The target is a bacterial MmcQ-like protein. Its binding site is a set of beta strands and neighbouring loops, where nonpolar side chains lie among charged ones.

Target sequence: MNPNTTLHKYLINLPAALLDYPFGDDIHVYKVEGKVFAIYFEDAKSKRLNLKCDPVLAEQLRMVFSEVTPGYHMNKKHWNTVDLTGNLPQSEVFKQIDHSYALIVKKLPKAVKQRLRIQHEGLAWLS

Starting binder, a helical miniprotein of 64 residues: DFAVEEAYFERHKEDPLVKFAYRILRGQGLSREQAIRQTVGFMRELNGDDPDFRAEMEALAAAQ

This is the structural model for those sequences.
Amino acid sequence: MNPNTTLHKYLINLPAALLDYPFGDDIHVYKVEGKVFAIYFEDAKSKRLNLKCDPVLAEQLRMVFSEVTPGYHMNKKHWNTVDLTGNLPQSEVFKQIDHSYALIVKKLPKAVKQRLRIQHEGLAWLS
Amino acid sequence: DFAVEEAYFERHKEDPLVKFAYRILRGQGLSREQAIRQTVGFMRELNGDDPDFRAEMEALAAAQ
Repeated sequence: MNPNTTLHKYLINLPAALLDYPFGDDIHVYKVEGKVFAIYFEDAKSKRLNLKCDPVLAEQLRMVFSEVTPGYHMNKKHWNTVDLTGNLPQSEVFKQIDHSYALIVKKLPKAVKQRLRIQHEGLAWLS
Repeated sequence: DFAVEEAYFERHKEDPLVKFAYRILRGQGLSREQAIRQTVGFMRELNGDDPDFRAEMEALAAAQ
């Protein structure tokens, strides 16, 4: 199975997820309600996924997984970069995707979250 | 206008995402200015609701 295909299916099947290509095919941006929760980018040598992460959890993940690095300067950012060319289990990648998505949805305006819950019963736990 | 975007880019150009986006845009034929504007525009989209990001951009604007 092509890892890109499986990864894409997981990302796009999150409730209300939309895919955007702001710089052509080399960068894939996944959004919910106009807010980015995942950025996939690859070249000939690397495949990377940027995900939003709680700062405390981000530090823990970086201590456990060599594939996980800071997305930006740590004192200003809540993003990790996940190296998908390493040995990180796919289930761990999906857990970090879920975390990023949840953080973004929880920060949406109350009215927007209520609309999403009406449209997508599976989001009731993100109130 | 461009001075703020250029200052942000110079500060963050070693960030993997910033570096990668810039290189892709330059490879597509965009000028340095066009590539910086679009790269920084992407960073605004990522971080636009982040008070720390807004404060950084305001500080960069004030320094110009």

The target's strands present I27, V29, V36, I39, F41 and W79, and its loops add P22, F23 and Y72. The binder faces them mainly with its second and third helices. All structures and binding effects here are computed, and none of these binders has been made or assayed. Each round mutates the working design, the best variant so far, and is compared with it.

## Round 1

With F42->V and E45->W, both in helix 3, the variant is a poorer predicted binder. Originally, binder F42 rests against target P22, F23 and V29, while binder E45 forms a salt bridge with target K31. The variant cannot be placed reliably on the target, so its contacts are unknown, and either mutation could be responsible.

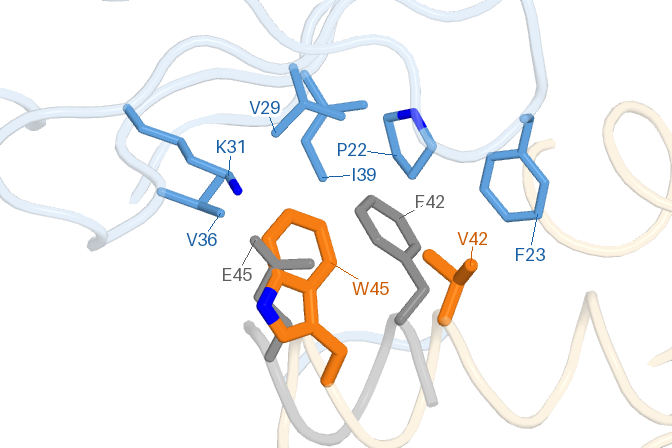
F42->V and E45->W near target P22, F23, V29 and K31, with old side chains gray, new ones orange and target residues blue. Only one of the repeated predictions is pictured each time, with dashes for its possible hydrogen bonds; the discussion ignores those that don't recur across predictions.

## Round 2

The pair D15->L and F42->E is predicted to diminish binding. Binder D15, in a loop, starts out against target Y72. Again no dependable model of the complex emerges. Burying a carboxylate where the phenylalanine meets nonpolar side chains is probably costly, though the loop mutation may contribute.

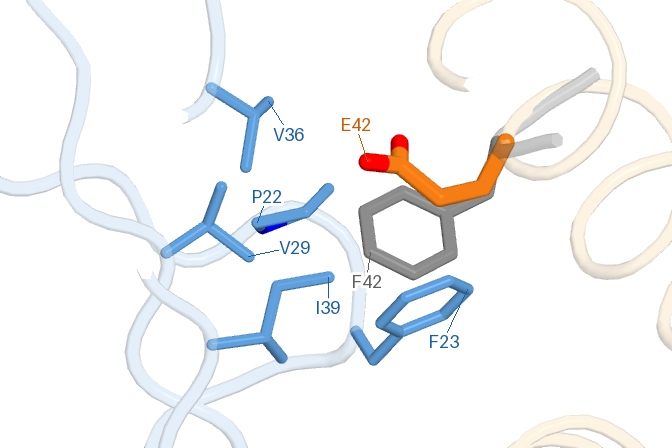
F42->E beside target P22, F23, V29, V36 and I39.

## Round 3

Combining D15->T with E45->Q leaves predicted binding about the same. Binder T15 loses the contact with target Y72. Binder Q45 gives up the salt bridge to target K31 but escapes the like charge of target D20, and its backbone hydrogen-bonds to that of target V36. These effects may offset one another, and the starting design stays.

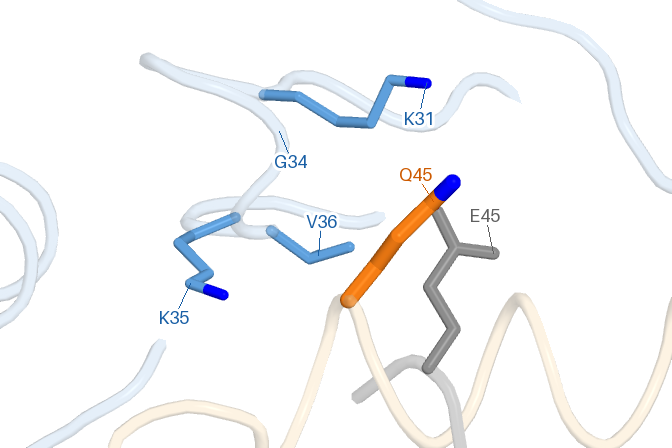
E45->Q with target K31, G34, K35 and V36.

## Round 4

L25->I, in helix 2, is expected neither to help nor to hurt. Both isomers lean on target F23, which suggests that this contact tolerates a shift in side-chain branching. The working design keeps leucine.

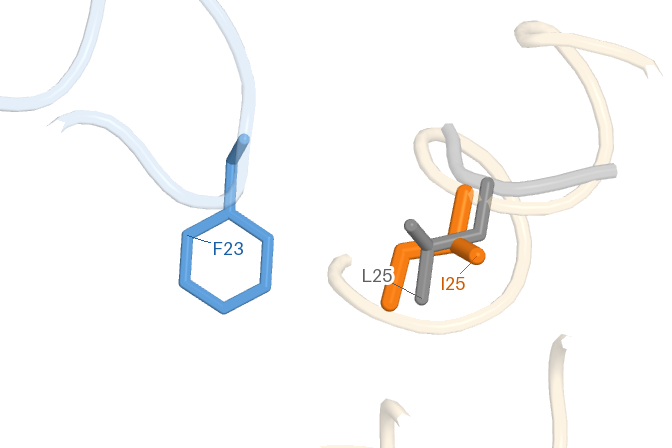
L25->I next to target F23, with the old binder laid onto the new pose.

## Round 5

F20->Y in helix 2 and E56->V in helix 4 give a comparable predicted binder and are not kept. Binder F20 lies against target I27, F41, E42 and D43. Tyrosine loses the contacts with I27 and E42 but hydrogen-bonds to target D43 and R48. Binder V56 reaches target M74, whereas the glutamate has no consistent partner. New contacts need not add up to a net gain.

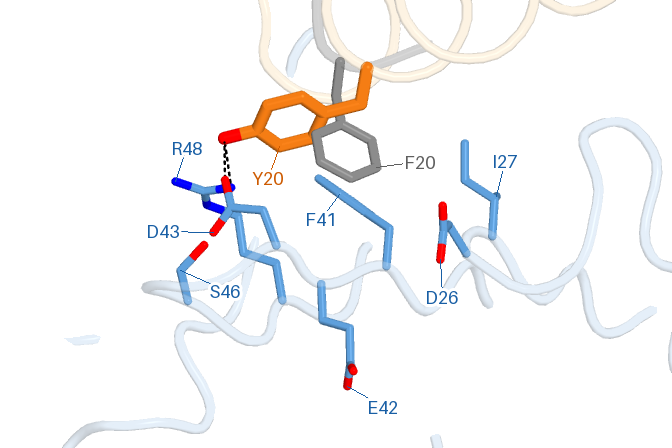
F20->Y among target I27, F41, E42, D43 and R48.

## Round 6

Together, F20->I and N47->H are predicted to boost binding. Binder I20 retains contact with target I27, F41 and D43, and binder P16 now meets target F41 and R48. In helix 3, binder position 47 trades a glancing contact with target W79 for one with target H73. A smaller residue at 20 may let helix 2 settle more closely, but the two mutations are not tested separately. Both enter the working design.

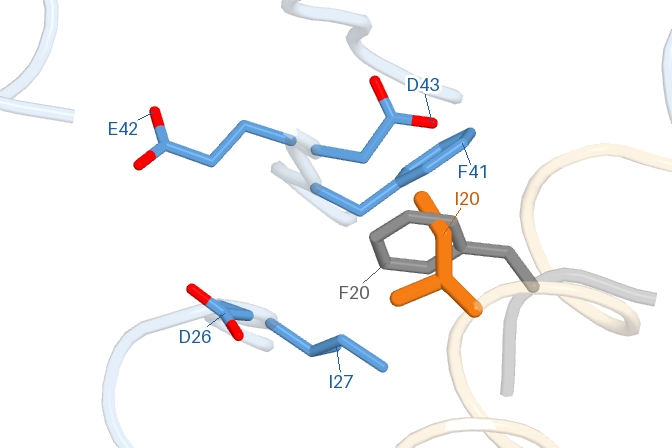
F20->I with target I27, F41, E42 and D43.

## Round 7

I20->K with the loop mutation D50->S makes little difference to predicted binding. The lysine still touches target I27 and F41, presumably through its hydrocarbon stem, and hydrogen-bonds to the backbone of target E42. Binder S50 only grazes target N75. Elsewhere, binder L46 gains target M74, while binder D49 loses its salt bridge to target K35. Neither mutation is retained.

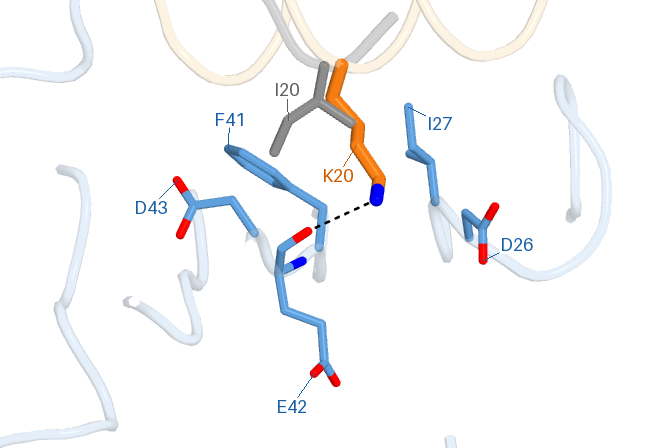
I20->K beside target I27, F41, E42 and D43.

## Round 8

L17->V in helix 2, paired with F53->Y in helix 4, is expected to hurt. Binder L17 spans target I27, I39 and F41, but the shorter valine reaches only F41. Binder I20 and I24 also lose target D43 and I27, respectively, suggesting a looser fit along helix 2. Binder Y53 lacks the phenylalanine's contact with target H73, so it may share the blame.

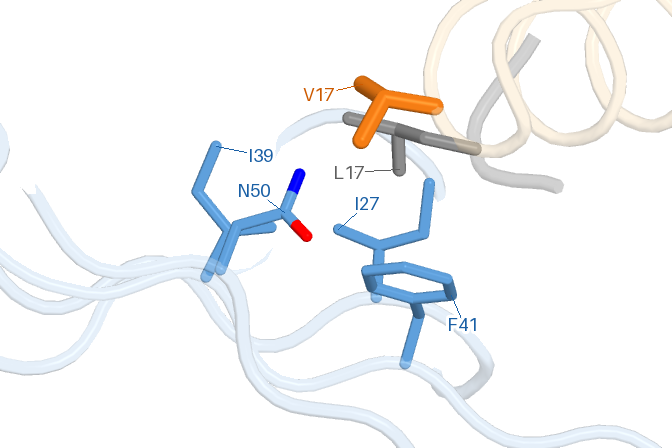
L17->V with target I27, I39, F41 and N50.

## Round 9

When L17->V is combined with D50->H, the result is a poorer predicted binder. Binder V17 merely brushes target I27 and H73, and binder I20 again loses target D43. Binder H50 meets target N75 and hydrogen-bonds to target H78, and binder L46 gains target W79, but these additions do not compensate. As the mutation shared with round 8, the valine is the likelier cause.

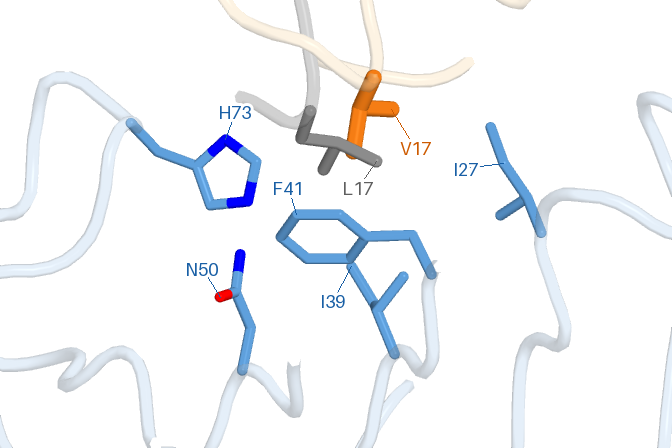
L17->V near target I27, I39, F41 and H73.

## Round 10

Introducing M43->Y in helix 3 along with D50->Y is predicted to diminish binding. Binder Y43 finds target H73, while binder Y50 contacts target N75 and H78 and hydrogen-bonds to target W79. Other contacts form too, yet binder P16 and I20 both leave target F41, and the salt bridge from binder D49 to target K35 breaks. The two bulky rings may engage one side of the site at the other's expense.

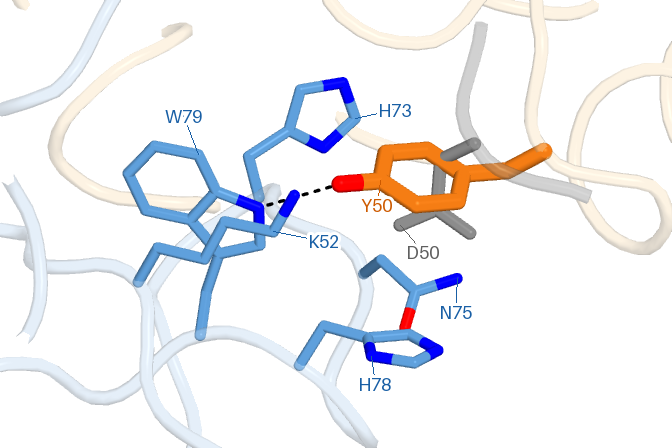
D50->Y among target H73, N75, H78 and W79.

## Round 11

L46->V in helix 3 and D50->E yield a far better predicted binder. Binder L46 contacts target V36 and I39, whereas valine sits against I39 and W79. Binder D50 only skims target W79, but glutamate, one methylene longer, hydrogen-bonds to it. Binder F42 also gains target I39, and binder H12 gains target Y72.

Plausibly, the smaller residue lets the helix approach while the longer acid reaches the indole NH. The credit belongs to the pair, and both are carried forward.

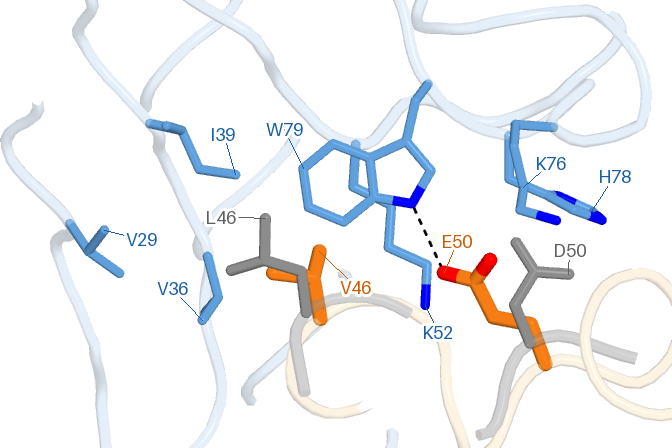
L46->V and D50->E with target V36, I39, H78 and W79.

## Round 12

I20->L is expected to help. Leucine keeps the contacts with target I27 and F41 and drops the one with target D43. No new partner explains the gain, although leucine's shape or its greater helix propensity may matter. The mutation joins the working design.

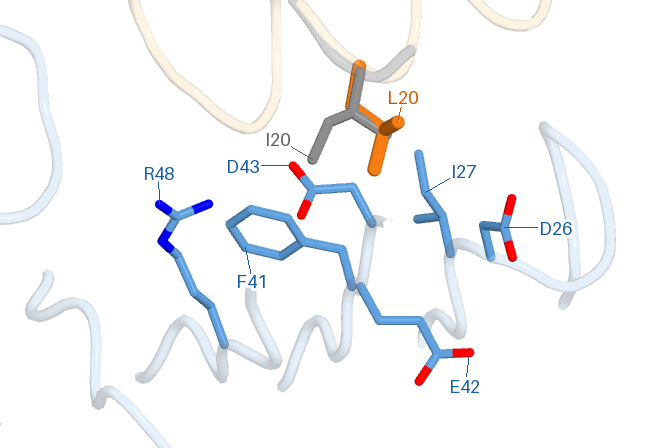
I20->L beside target I27, F41 and D43.

## Round 13

V46->Y is predicted to diminish binding sharply. In the current working design, binder V46 nestles among target V36, I39 and W79. Tyrosine keeps V36 but extends toward target V29 and K31 and hydrogen-bonds to target D20. Its binder neighbours suffer: F42 loses target I39, E45 its salt bridge to target K31, and H47 a hydrogen bond to target W79. The ring appears too large for the space that valine fills.

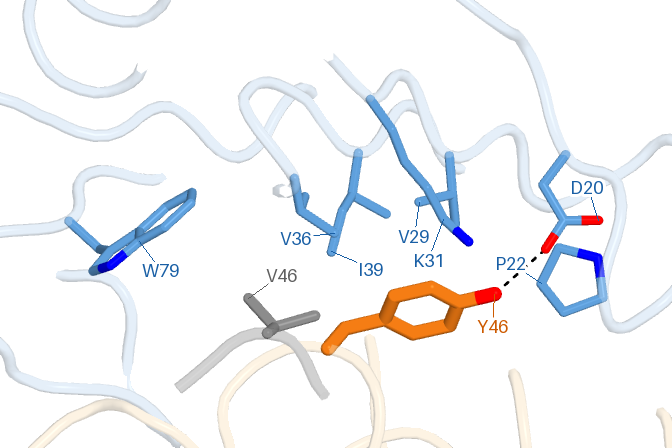
V46->Y among target D20, V29, K31, V36, I39 and W79.

## Round 14

On its own, F42->V makes a far poorer predicted binder. The phenylalanine bridges target loop residues P22 and F23 and strand residues V29 and I39, while valine reaches only the loop pair. A new hydrogen bond from binder Q38 to the backbone of target P22 does not make up the difference. Position 42 seems to need enough nonpolar bulk to reach the strands.

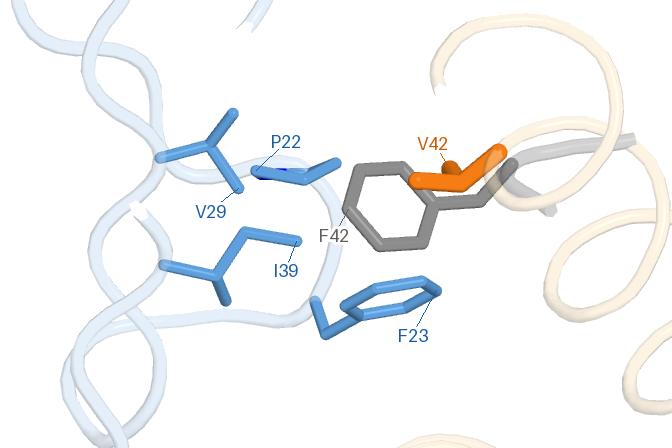
F42->V with target P22, F23, V29 and I39.

## Round 15

Predicted binding is essentially unchanged by Q38->R in helix 3. The glutamine makes only faint contact with target F23, and arginine hydrogen-bonds to the backbone of target P22. Such a bond may gain little because it competes with water. The glutamine stays.

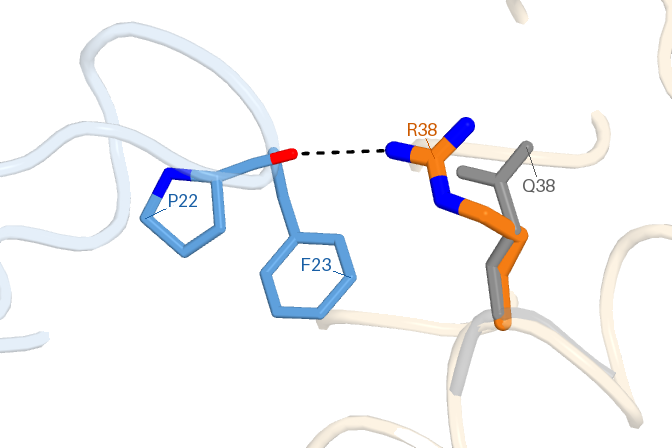
Q38->R next to target P22 and F23.

## Round 16

The loop mutations D15->E and E50->L are together expected to hurt. Binder E15 lies against target Y72 just as the aspartate does. Binder L50 touches target H78 but cannot replace the glutamate's hydrogen bond to target W79. That loss is the more evident explanation, though it is not isolated, and both mutations are discarded.

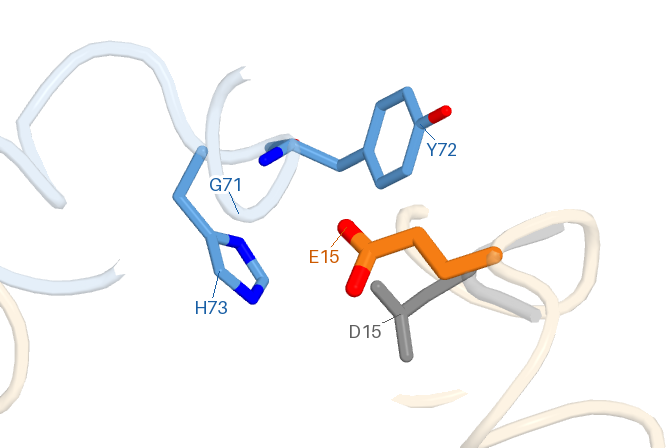
D15->E beside target G71, Y72 and H73.

## The final design

The best design overall is that of round 12, a far better predicted binder than the start. Its net mutations are F20->L, L46->V, N47->H and D50->E.

Final sequence: DFAVEEAYFERHKEDPLVKLAYRILRGQGLSREQAIRQTVGFMREVHGDEPDFRAEMEALAAAQ

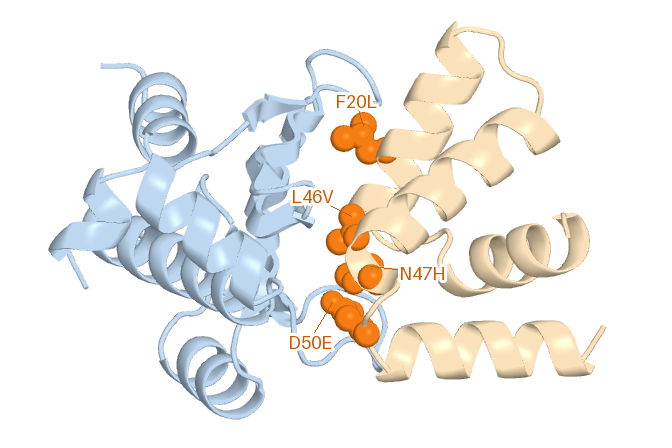
The final complex, with the target pale blue, the binder pale orange and side chains that differ from the start as orange spheres.

The predictions favor a nonpolar core with closely matched side-chain sizes. On binder helix 2, they favor leucines at 17 and 20 over target I27 and F41, while binder A21, I24 and L25 cover target F23. On helix 3, they favor a large phenylalanine at 42, reaching target V29 and I39, and a compact valine at 46 beside target V36 and W79.

Polar contacts surround this core. Binder E50 and H47 hydrogen-bond to target W79, though each was introduced with another mutation. Binder E45 and D49 pair with target K31 and K35, but each bridge is absent from a variant with unchanged predicted binding, so they appear less critical.

The clearest things to avoid are a small side chain at binder position 42 and a bulky ring at 46. Paired mutations also argue, less firmly, against a charge at 42, a shorter residue at 17, and rings or leucine at 50. Extra contacts at the edge of the site are not expected to repay a disturbed core.